The target is the HTH-type transcriptional regulator SutR from Aminivibrio, and the stretch used here may be only one domain of it. Helix-turn-helix regulators typically control genes by binding DNA.

Target sequence: MAGTIERNAWFSAMGVSHEFPDVLRTSGPDNPAVTAVTSRDQTAPLVGDNGLFRVYPLFPSDGSVPFELFSVEMERGAFSFSDSHDPGTIEYIHVFEGWITVKTGQEEYYLSPGDSLRHRADRPHSFHNSGEGKATLCIVAYYPEKKD

The site we work on is mostly strand, with loops at its edges. One part runs through Leu46, Val47 and Gly48 into a loop at Asp49, Asn50 and Gly51, with Arg54, Val55 and Tyr56 close by. Another runs from Phe79 to Ser82 and on into a loop holding Asp83, Ser84, His85 and Asp86. Phe70 and Tyr143 complete the picture. So the surface offers greasy patches, exposed backbone and several acidic side chains.

The binder is a minibinder of 80 residues. It meets the site with strands 2 to 4, two helices, and the loop leading into helix 2.

Starting design: MSLAVEHDGRDYVLSAELIDAERREYEVRAYERRPDGSEVRLDEEAESRVLFRILREKGLPHRGMITAQQAILRWLAANQ

Predicted starting complex, target first:
């Protein structure tokens, strides 16, 4: 299967891998992909709510680490609902700008700039920007378990 | 790009629709096909529930909302 995920990931890494001068290198036989910069502006977002909700996968999970990092933009009135994710999934949310409401379980949490929330994402939850302007936030989705 | 899918005895159409041509941004949308042939767009909650259940049925990645949408987009592209 020439297009396997492992082969495709290897080809993608070759585009960023990397011949660094030895004077700056102090360890390991090869570390071309461990340190990386991801520009949001060159990341294709996942879009919802008629363009009001955009999620930029800055560091998606490729199986090597148990989390993903996202940048999120929510225009005024943006709404996103998620059914339950994989069991044990936890989301960490930090708000940089604007105001959002997070519903999870039977509770609502109101977040303003500088606020953070940790919640179980393995049950239905929603984000809503009921504020007057754009909200920006980051989300770390953490996948804590490998099942035998 | 669009694909008709049956799930739980209901007929759906999943569509990747262009939102921003300059940035090549697509949004996944779900419609229910009614018995009279009309297609009614699901609201955000219903759409999300249908997308996650289809992903589970097909054995596709569905961690978090973001990876679910990526999985659906890839699946739609592969089944054209």
């Amino acid at each position: 299967m020439a297009g396997t995920i492992e082969r495709n990931a290897w080809f993608s890494a070759m585009g960023v891998s990397h011949e660094f001068p030895d004077v700056l290198r102090t360890s390991g036989p090869d570390n071309p992909a461990v340190t990386a910069v991801t520009s949001r502006d060159q990341t294709a977002p996942l879009v919802g709510d008629n363009g009001l909700f955009r999620v930029y996968p800055l560091f998606p999970s490729d199986g090597s680490v148990p989390f993903e990092l996202f940048s999120v933009e929510m225009e005024r009135g943006a709404f996103s609902f998620s059914d339950s994710h994989d069991p044990g999934t936890i989301e960490y949310i930090h708000v940089f700008e604007g105001w959002i409401t997070v519903k999870t379980g039977q509770e609502e949490y109101y977040l303003s700039p500088g606020d953070s929330l940790r919640h179980r994402a393995d049950r239905p939850h929603s984000f809503h920007n009921s504020g007057e302007g754009k909200a920006t936030l980051c989300i770390v989705a953490y996948y804590p378990e490998k099942k035998d | 790009m669009s694909l008709a899918v049956e799930h739980d005895g209901r007929d759906y159409v999943l569509s990747a629709e262009l939102i921003d041509a300059e940035r090549r941004e697509y949004e996944v949308r779900a419609y229910e096909r009614r018995p009279d042939g009309s297609e009614v767009r699901l609201d955000e909650e219903a759409e999300s529930r249908v997308l996650f259940r289809i992903l589970r049925e097909k054995g596709l990645p569905h961690r978090g909302m973001i990876t679910a949408q990526q999985a659906i987009l890839r699946w739609l592209a592969a089944n054209q």

Every structure and every binding effect below is a computed estimate, and only experiments could confirm it. In each round, one or two replacements are made in the working design, which changes only when a variant is predicted to do better.

Round 1: Glu25Ala + Gly64Ser

Binder Glu25, in strand 3, packs against target Pro45 and Val47 and forms a salt bridge with target Arg54. Binder Gly64, in the loop before helix 2, uses its backbone to hydrogen-bond target His85.

Assessed with both replacements, the binder is predicted to outperform the starting design, and it becomes the working design. Ala25 keeps only the Pro45 contact. Ser64 packs on His85 and Tyr143 and hydrogen-bonds Tyr143. The pose also shifts: binder Tyr26 and Arg63 now pair backbone to backbone with target Val47 and Asp86, while some helix 1 contacts with Asp49 and Phe81 disappear. Perhaps the new contacts outweigh the lost salt bridge, but the round cannot divide the credit between the two replacements.

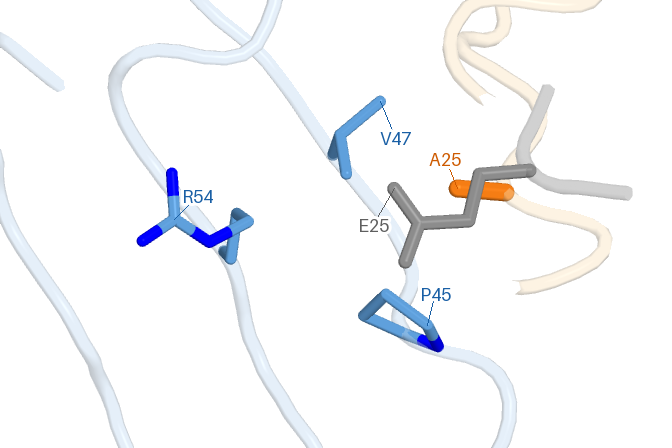
Close-up of Glu25Ala with target Pro45, Val47 and Arg54; the old side chain is gray, the new one orange and the target's residues blue. These views use one predicted model apiece and draw its polar contacts as dashes; some don't hold up in repeat predictions, and the text doesn't count them.

Round 2: Tyr26Gln

Binder Tyr26 sits in the middle of strand 3. Its recorded link to the target is through backbone alone, paired with the backbone of Val47.

So here's the deal with the Tyr26Gln variant: it is predicted to bind the target much better, and it is carried forward. Gln26 keeps the same backbone pairing with Val47, and no new contact appears. The contacts therefore do not explain the large gain.

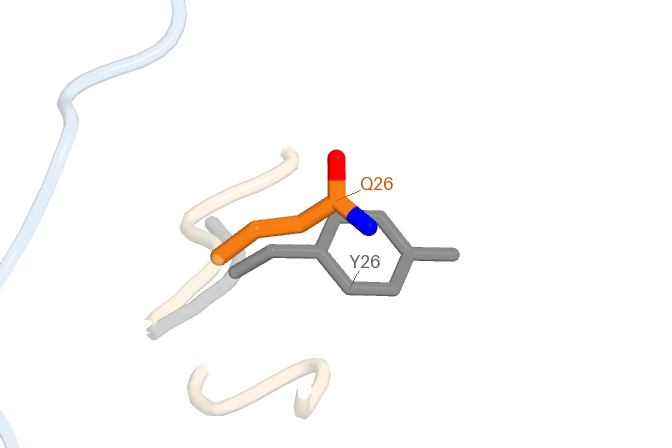
Close-up of Tyr26Gln, where no target residue is close enough to be drawn.

Round 3: Arg24Ile + Ser64Met

Binder Arg24, in strand 3, hydrogen-bonds the backbone of target Gln42 and packs on Ala44. Binder Ser64 packs on His85 and Tyr143 and hydrogen-bonds Tyr143. Both replacements swap a polar side chain for a hydrophobic one.

Re: Arg24Ile + Ser64Met on this binder, the prediction is far looser binding, so the working design stays as it was. The model does not settle on a trustworthy arrangement for this variant, which leaves no new contacts to read. Neither Ile nor Met can replace the side-chain hydrogen bonds, which may contribute, but the two effects cannot be separated.

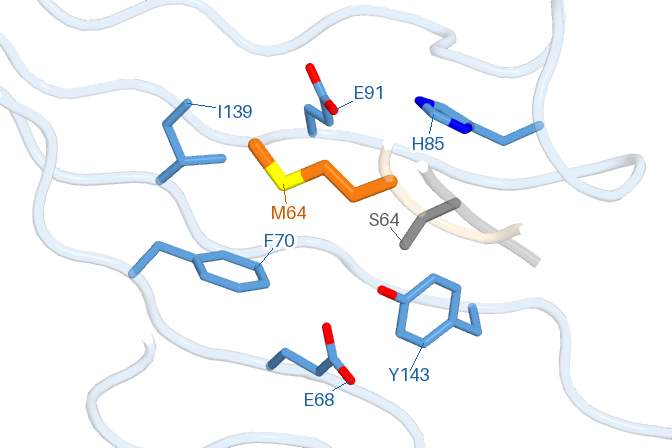
Close-up of Ser64Met with target Glu68, Phe70, His85, Glu91, Ile139 and Tyr143.

Round 4: Gln26Tyr + Glu27Arg

Binder Gln26 pairs through its backbone with target Val47. Next to it in strand 3, binder Glu27 packs on Val47 and Gly48, and its side chain hydrogen-bonds the backbone of Asp49 and Asn50. The first replacement restores the tyrosine of the starting design; the second turns a negative charge into a positive one.

Benchmarked against the working design, the Gln26Tyr + Glu27Arg variant is predicted to rank far lower for binding, and it is set aside. Again the model offers no reliable pose. Losing Gln26 fits the direction of Round 2, and the charge reversal at 27 may add to the damage, but the round does not isolate either.

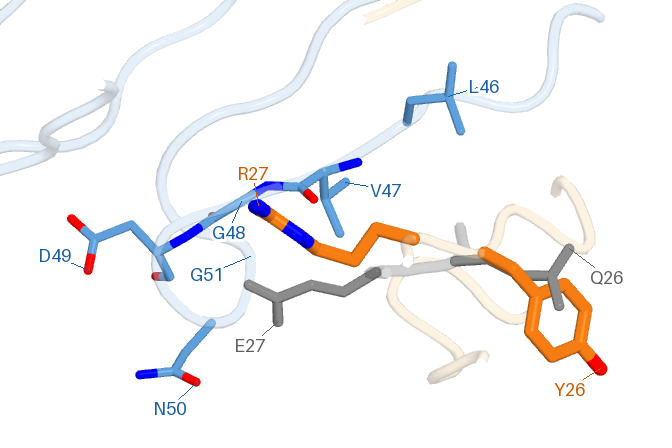
Close-up of Gln26Tyr and Glu27Arg, the variant laid onto the earlier design's pose, with target Leu46, Val47, Gly48, Asp49, Asn50 and Gly51.

Round 5: Glu27Gln

This round takes position 27 alone. Binder Glu27 packs on target Val47 and Gly48 and hydrogen-bonds the backbone of Asp49 and Asn50. Gln is nearly the same size but carries no charge.

What Glu27Gln produces, where the target is concerned, is weaker predicted binding, and the working design stands. Gln27 keeps the packing and the bond to the Asn50 backbone, but loses the one to Asp49. Binder Arg41, in strand 4, also loses its hydrogen bond to Asn50. The likely reason is this thinner set of polar contacts around the loop.

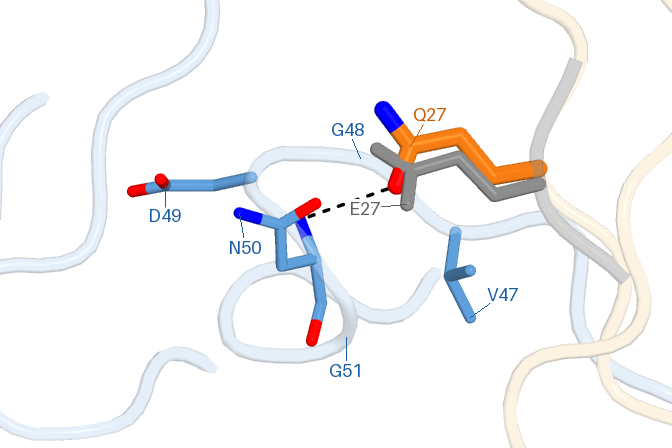
Close-up of Glu27Gln with target Val47, Gly48, Asp49, Asn50 and Gly51.

Round 6: Arg23Gln

Binder Arg23 lies in the loop just before strand 3. In the working design it makes only marginal contact with target Thr43, Ala44, Pro45 and Tyr56.

Assessed with Arg23Gln, the binder is predicted to perform much like the working design, so the replacement is not carried forward. Gln23 packs on Pro45 and hydrogen-bonds Tyr56, while binder Gln69, in helix 2, loses its packing on Leu46. The gain and the loss may roughly cancel.

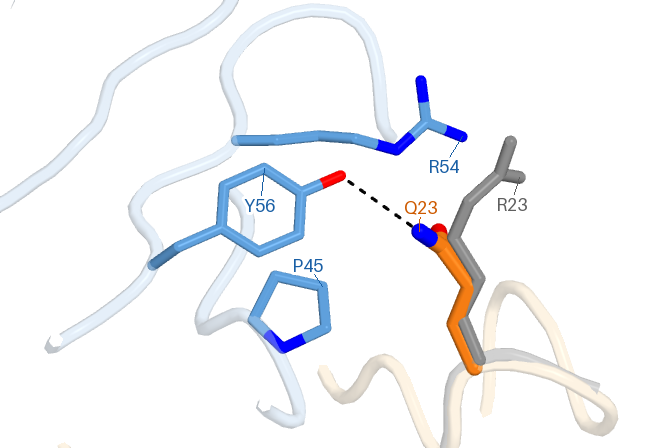
Close-up of Arg23Gln with target Pro45, Arg54 and Tyr56.

Round 7: Ser64Ala

Here is position 64 on its own. Binder Ser64 packs on target His85 and Tyr143 and hydrogen-bonds Tyr143. Alanine is about as small, but lacks the hydroxyl group.

So here's the deal with the Ser64Ala variant: it is predicted to bind the target far worse, and the working design is kept. Ala64 packs on Phe70 and Tyr143, without the hydrogen bond. Nearby, binder Arg63 loses its backbone pairing with Asp86, and binder Met65 its packing on Ser82. Helix 1 picks up contacts with Asp49 and Phe81, evidently not enough to compensate. The missing hydroxyl is the likeliest root of the loss.

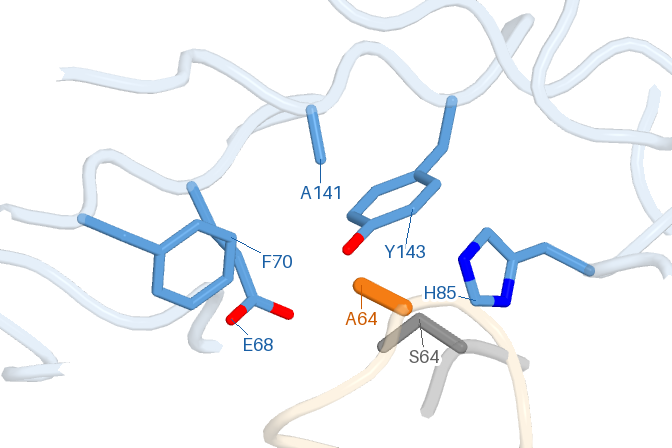
Close-up of Ser64Ala with target Glu68, Phe70, His85, Ala141 and Tyr143.

Round 8: Ile19Met

Binder Ile19, in strand 2, packs on target Val47. Methionine is also hydrophobic, but longer and more flexible.

Re: Ile19Met on this binder, predicted binding is about the same as for the working design, which stays in place. Met19 still packs on Val47 and also reaches Asn50. One hydrophobic side chain seems to serve as well as the other here.

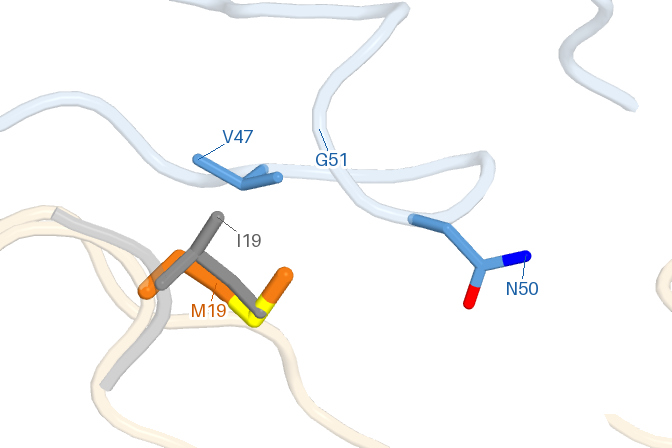
Close-up of Ile19Met with target Val47, Asn50 and Gly51.

Round 9: Ser48Gly

Binder Ser48, in helix 1, packs on target Phe81, and its side chain hydrogen-bonds the backbone of Asp83. Glycine has no side chain to offer.

Benchmarked against the working design, the Ser48Gly variant is predicted to rank lower for binding, and it is dropped. Gly48 makes only faint contact with Phe81 and Asp83. Other helix 1 residues gain contacts with Asp49, Phe81 and Ser84, but binder Arg63 loses its backbone pairing with Asp86 and binder Ser64 its packing on His85. The lost serine hydrogen bond probably accounts for part of the drop.

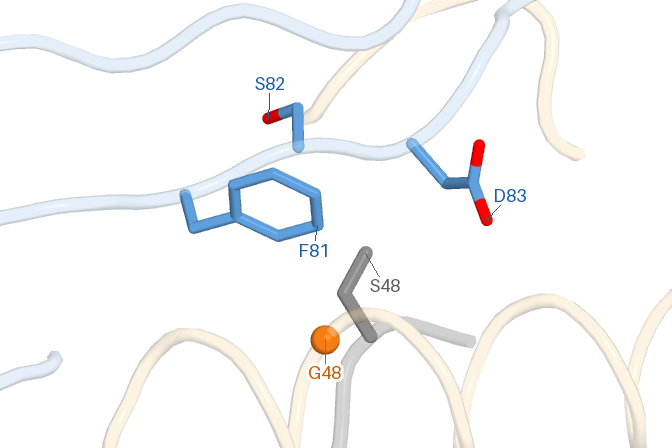
Close-up of Ser48Gly with target Phe81, Ser82 and Asp83.

Round 10: Glu44Gln

Binder Glu44, in helix 1, packs on target Phe79 and hydrogen-bonds the backbone of Asp49. Its negative charge also sits close to that of the Asp49 side chain. Gln keeps the size and removes the charge.

What Glu44Gln produces, where the target is concerned, is tighter predicted binding, and it becomes part of the working design. Gln44 still packs on Phe79, but its side chain now hydrogen-bonds the backbone of Phe79 and Phe81. Relief from the repulsion with Asp49 is a reasonable explanation.

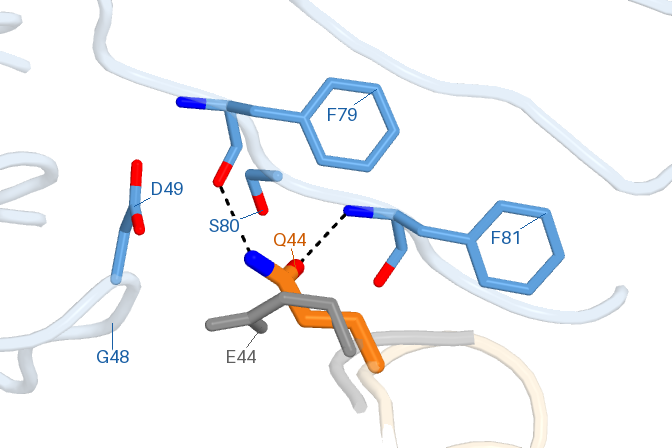
Close-up of Glu44Gln with target Gly48, Asp49, Phe79, Ser80 and Phe81.

Round 11: Ser48Arg

We return to binder position 48, where Ser48 now packs on target Phe81 and Ser82 and hydrogen-bonds the backbone of Asp83. Arginine is much larger and positively charged.

Assessed with Ser48Arg, the binder is predicted to fall far short of the working design, which is unchanged. Arg48 is hardly idle: it hydrogen-bonds Ser80 and the backbone of Phe81, and packs on Phe81. Yet the bond to the Asp83 backbone is gone. Perhaps so bulky a side chain fits poorly where serine sat. Contacts made are not the same as binding gained.

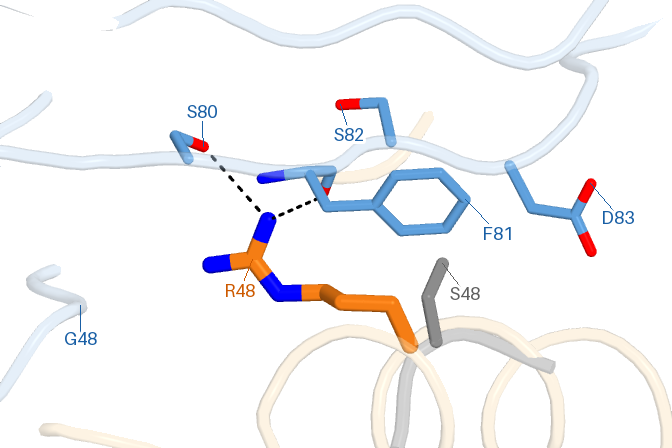
Close-up of Ser48Arg with target Gly48, Ser80, Phe81, Ser82 and Asp83.

Round 12: Gln44Glu + Gln70Glu

Binder Gln44 packs on target Phe79 and hydrogen-bonds the backbone of Phe79 and Phe81. Binder Gln70, in helix 2, packs on target Leu46. Each replacement adds a negative charge.

So here's the deal with the Gln44Glu + Gln70Glu variant: it is predicted to bind the target far worse, and it goes no further. Glu44 returns to the Asp49 backbone, with its charge again close to that of Asp49. Glu70 packs on Leu24 and Leu46. The repulsion at 44 fits Round 10, but how much position 70 contributes remains open.

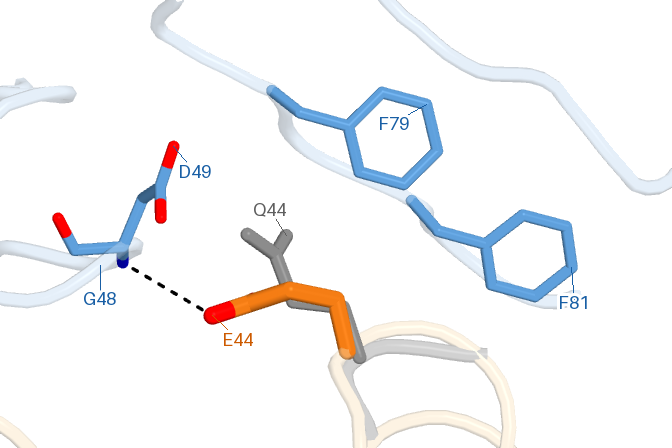
Close-up of Gln44Glu, the old binder laid onto the new pose, with target Gly48, Asp49, Phe79 and Phe81.

Round 13: Gln44Ser

Binder Gln44 has the same contacts as before: packing on target Phe79, and hydrogen bonds to the backbone of Phe79 and Phe81. Serine is also polar and uncharged, but shorter.

Re: Gln44Ser on this binder, the prediction is looser binding, and Gln44 stays. Ser44 still packs on Phe79 and hydrogen-bonds the Phe81 backbone, but the bond to the Phe79 backbone is lost. Being neutral is apparently not enough; length seems to count too.

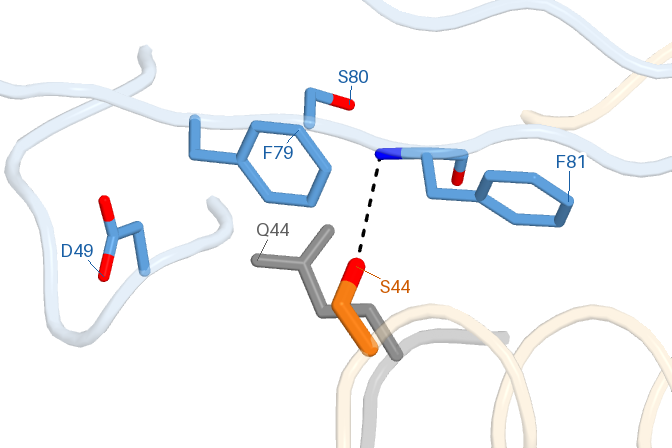
Close-up of Gln44Ser with target Asp49, Phe79, Ser80 and Phe81.

Round 14: Leu73Tyr

Binder Leu73, in helix 2, packs on target Leu46, one greasy side chain against another. Tyrosine is larger and aromatic, with a polar tip.

Benchmarked against the working design, the Leu73Tyr variant is predicted to rank lower for binding, and it is not kept. Tyr73 has no lasting contact with the target, so the loss of hydrophobic packing on Leu46 is the probable cause.

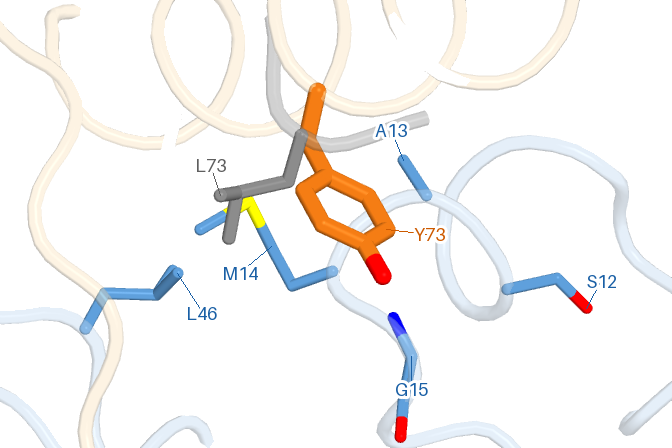
Close-up of Leu73Tyr with target Ser12, Ala13, Met14, Gly15 and Leu46.

Round 15: Gln44Glu + Phe52Glu

Binder Gln44 again starts from its contacts with Phe79 and Phe81. Binder Phe52, further along helix 1, packs on target Asp83. Both positions receive a negative charge.

What Gln44Glu + Phe52Glu produces, where the target is concerned, is far weaker predicted binding, and the working design holds. Glu44 hydrogen-bonds the Asp49 backbone, and Glu52 the backbone of Asp83 and Ser84. But each now sets its charge near an aspartate, Asp49 for one and Asp83 for the other. Repulsion is the natural suspect, though the two shares cannot be told apart.

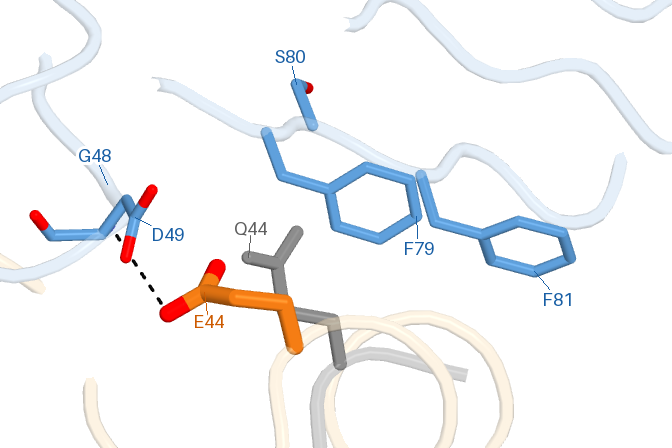
Close-up of Gln44Glu with target Gly48, Asp49, Phe79, Ser80 and Phe81.

Round 16: Met65Phe

Binder Met65 opens helix 2. It packs on target Ser82, and its backbone hydrogen-bonds His85. Phenylalanine is also hydrophobic, but rigid and aromatic.

Assessed with Met65Phe, the binder is predicted to do far worse than the working design, so methionine remains. Phe65 packs on Phe53 and Val55 instead, and its backbone bond to His85 is lost. Binder Arg63 loses its backbone pairing with Asp86, and binder Ser64 its packing on His85. The bulkier ring probably disturbs how this segment sits.

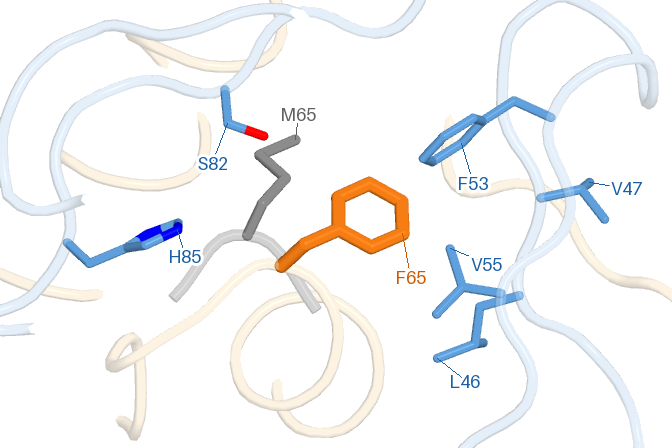
Close-up of Met65Phe with target Leu46, Val47, Phe53, Val55, Ser82 and His85.

The best design

The best design overall is the one from Round 10. It carries Glu25Ala, Tyr26Gln, Glu44Gln and Gly64Ser, and is predicted to bind far better than the starting design.

Final design: MSLAVEHDGRDYVLSAELIDAERRAQEVRAYERRPDGSEVRLDQEAESRVLFRILREKGLPHRSMITAQQAILRWLAANQ

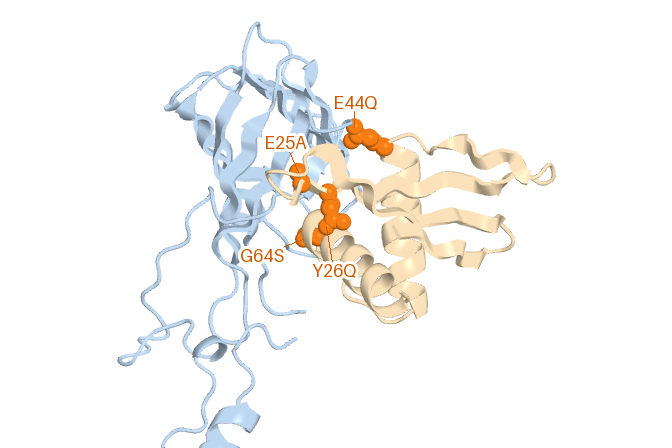
The whole final complex, with the target pale blue, the binder pale orange, and the side chains that differ from the start as orange spheres.

What this target wants from a binder

The predictions favor a small polar side chain at binder position 64, beside Tyr143 and His85. Serine works there and alanine does poorly; methionine also fails, though only in company with another replacement. Position 65 next door favors methionine over phenylalanine.

In helix 1, position 44 favors a side chain that is both neutral and long enough, as glutamine is. Serine falls short, and glutamate brings its charge close to Asp49. Position 48 favors serine over both glycine and arginine. Phenylalanine at 52 looks worth keeping, but glutamate was tried there only alongside a change at 44.

In strand 3, position 26 favors glutamine over tyrosine, for reasons the contacts do not show. Position 27 favors glutamate, which holds the backbone of the Asp49 and Asn50 loop. In helix 2, leucine at 73 suits the greasy Leu46. Positions 19 and 23 tolerate the one change tried at each.

What to avoid, then, is new negative charge facing Asp49 or Asp83, and bulk where a small side chain already fits. It also seems wise to protect the backbone pairing between binder Arg63 and target Asp86: it is lost in several of the weaker variants, though that is an association and not proof of cause.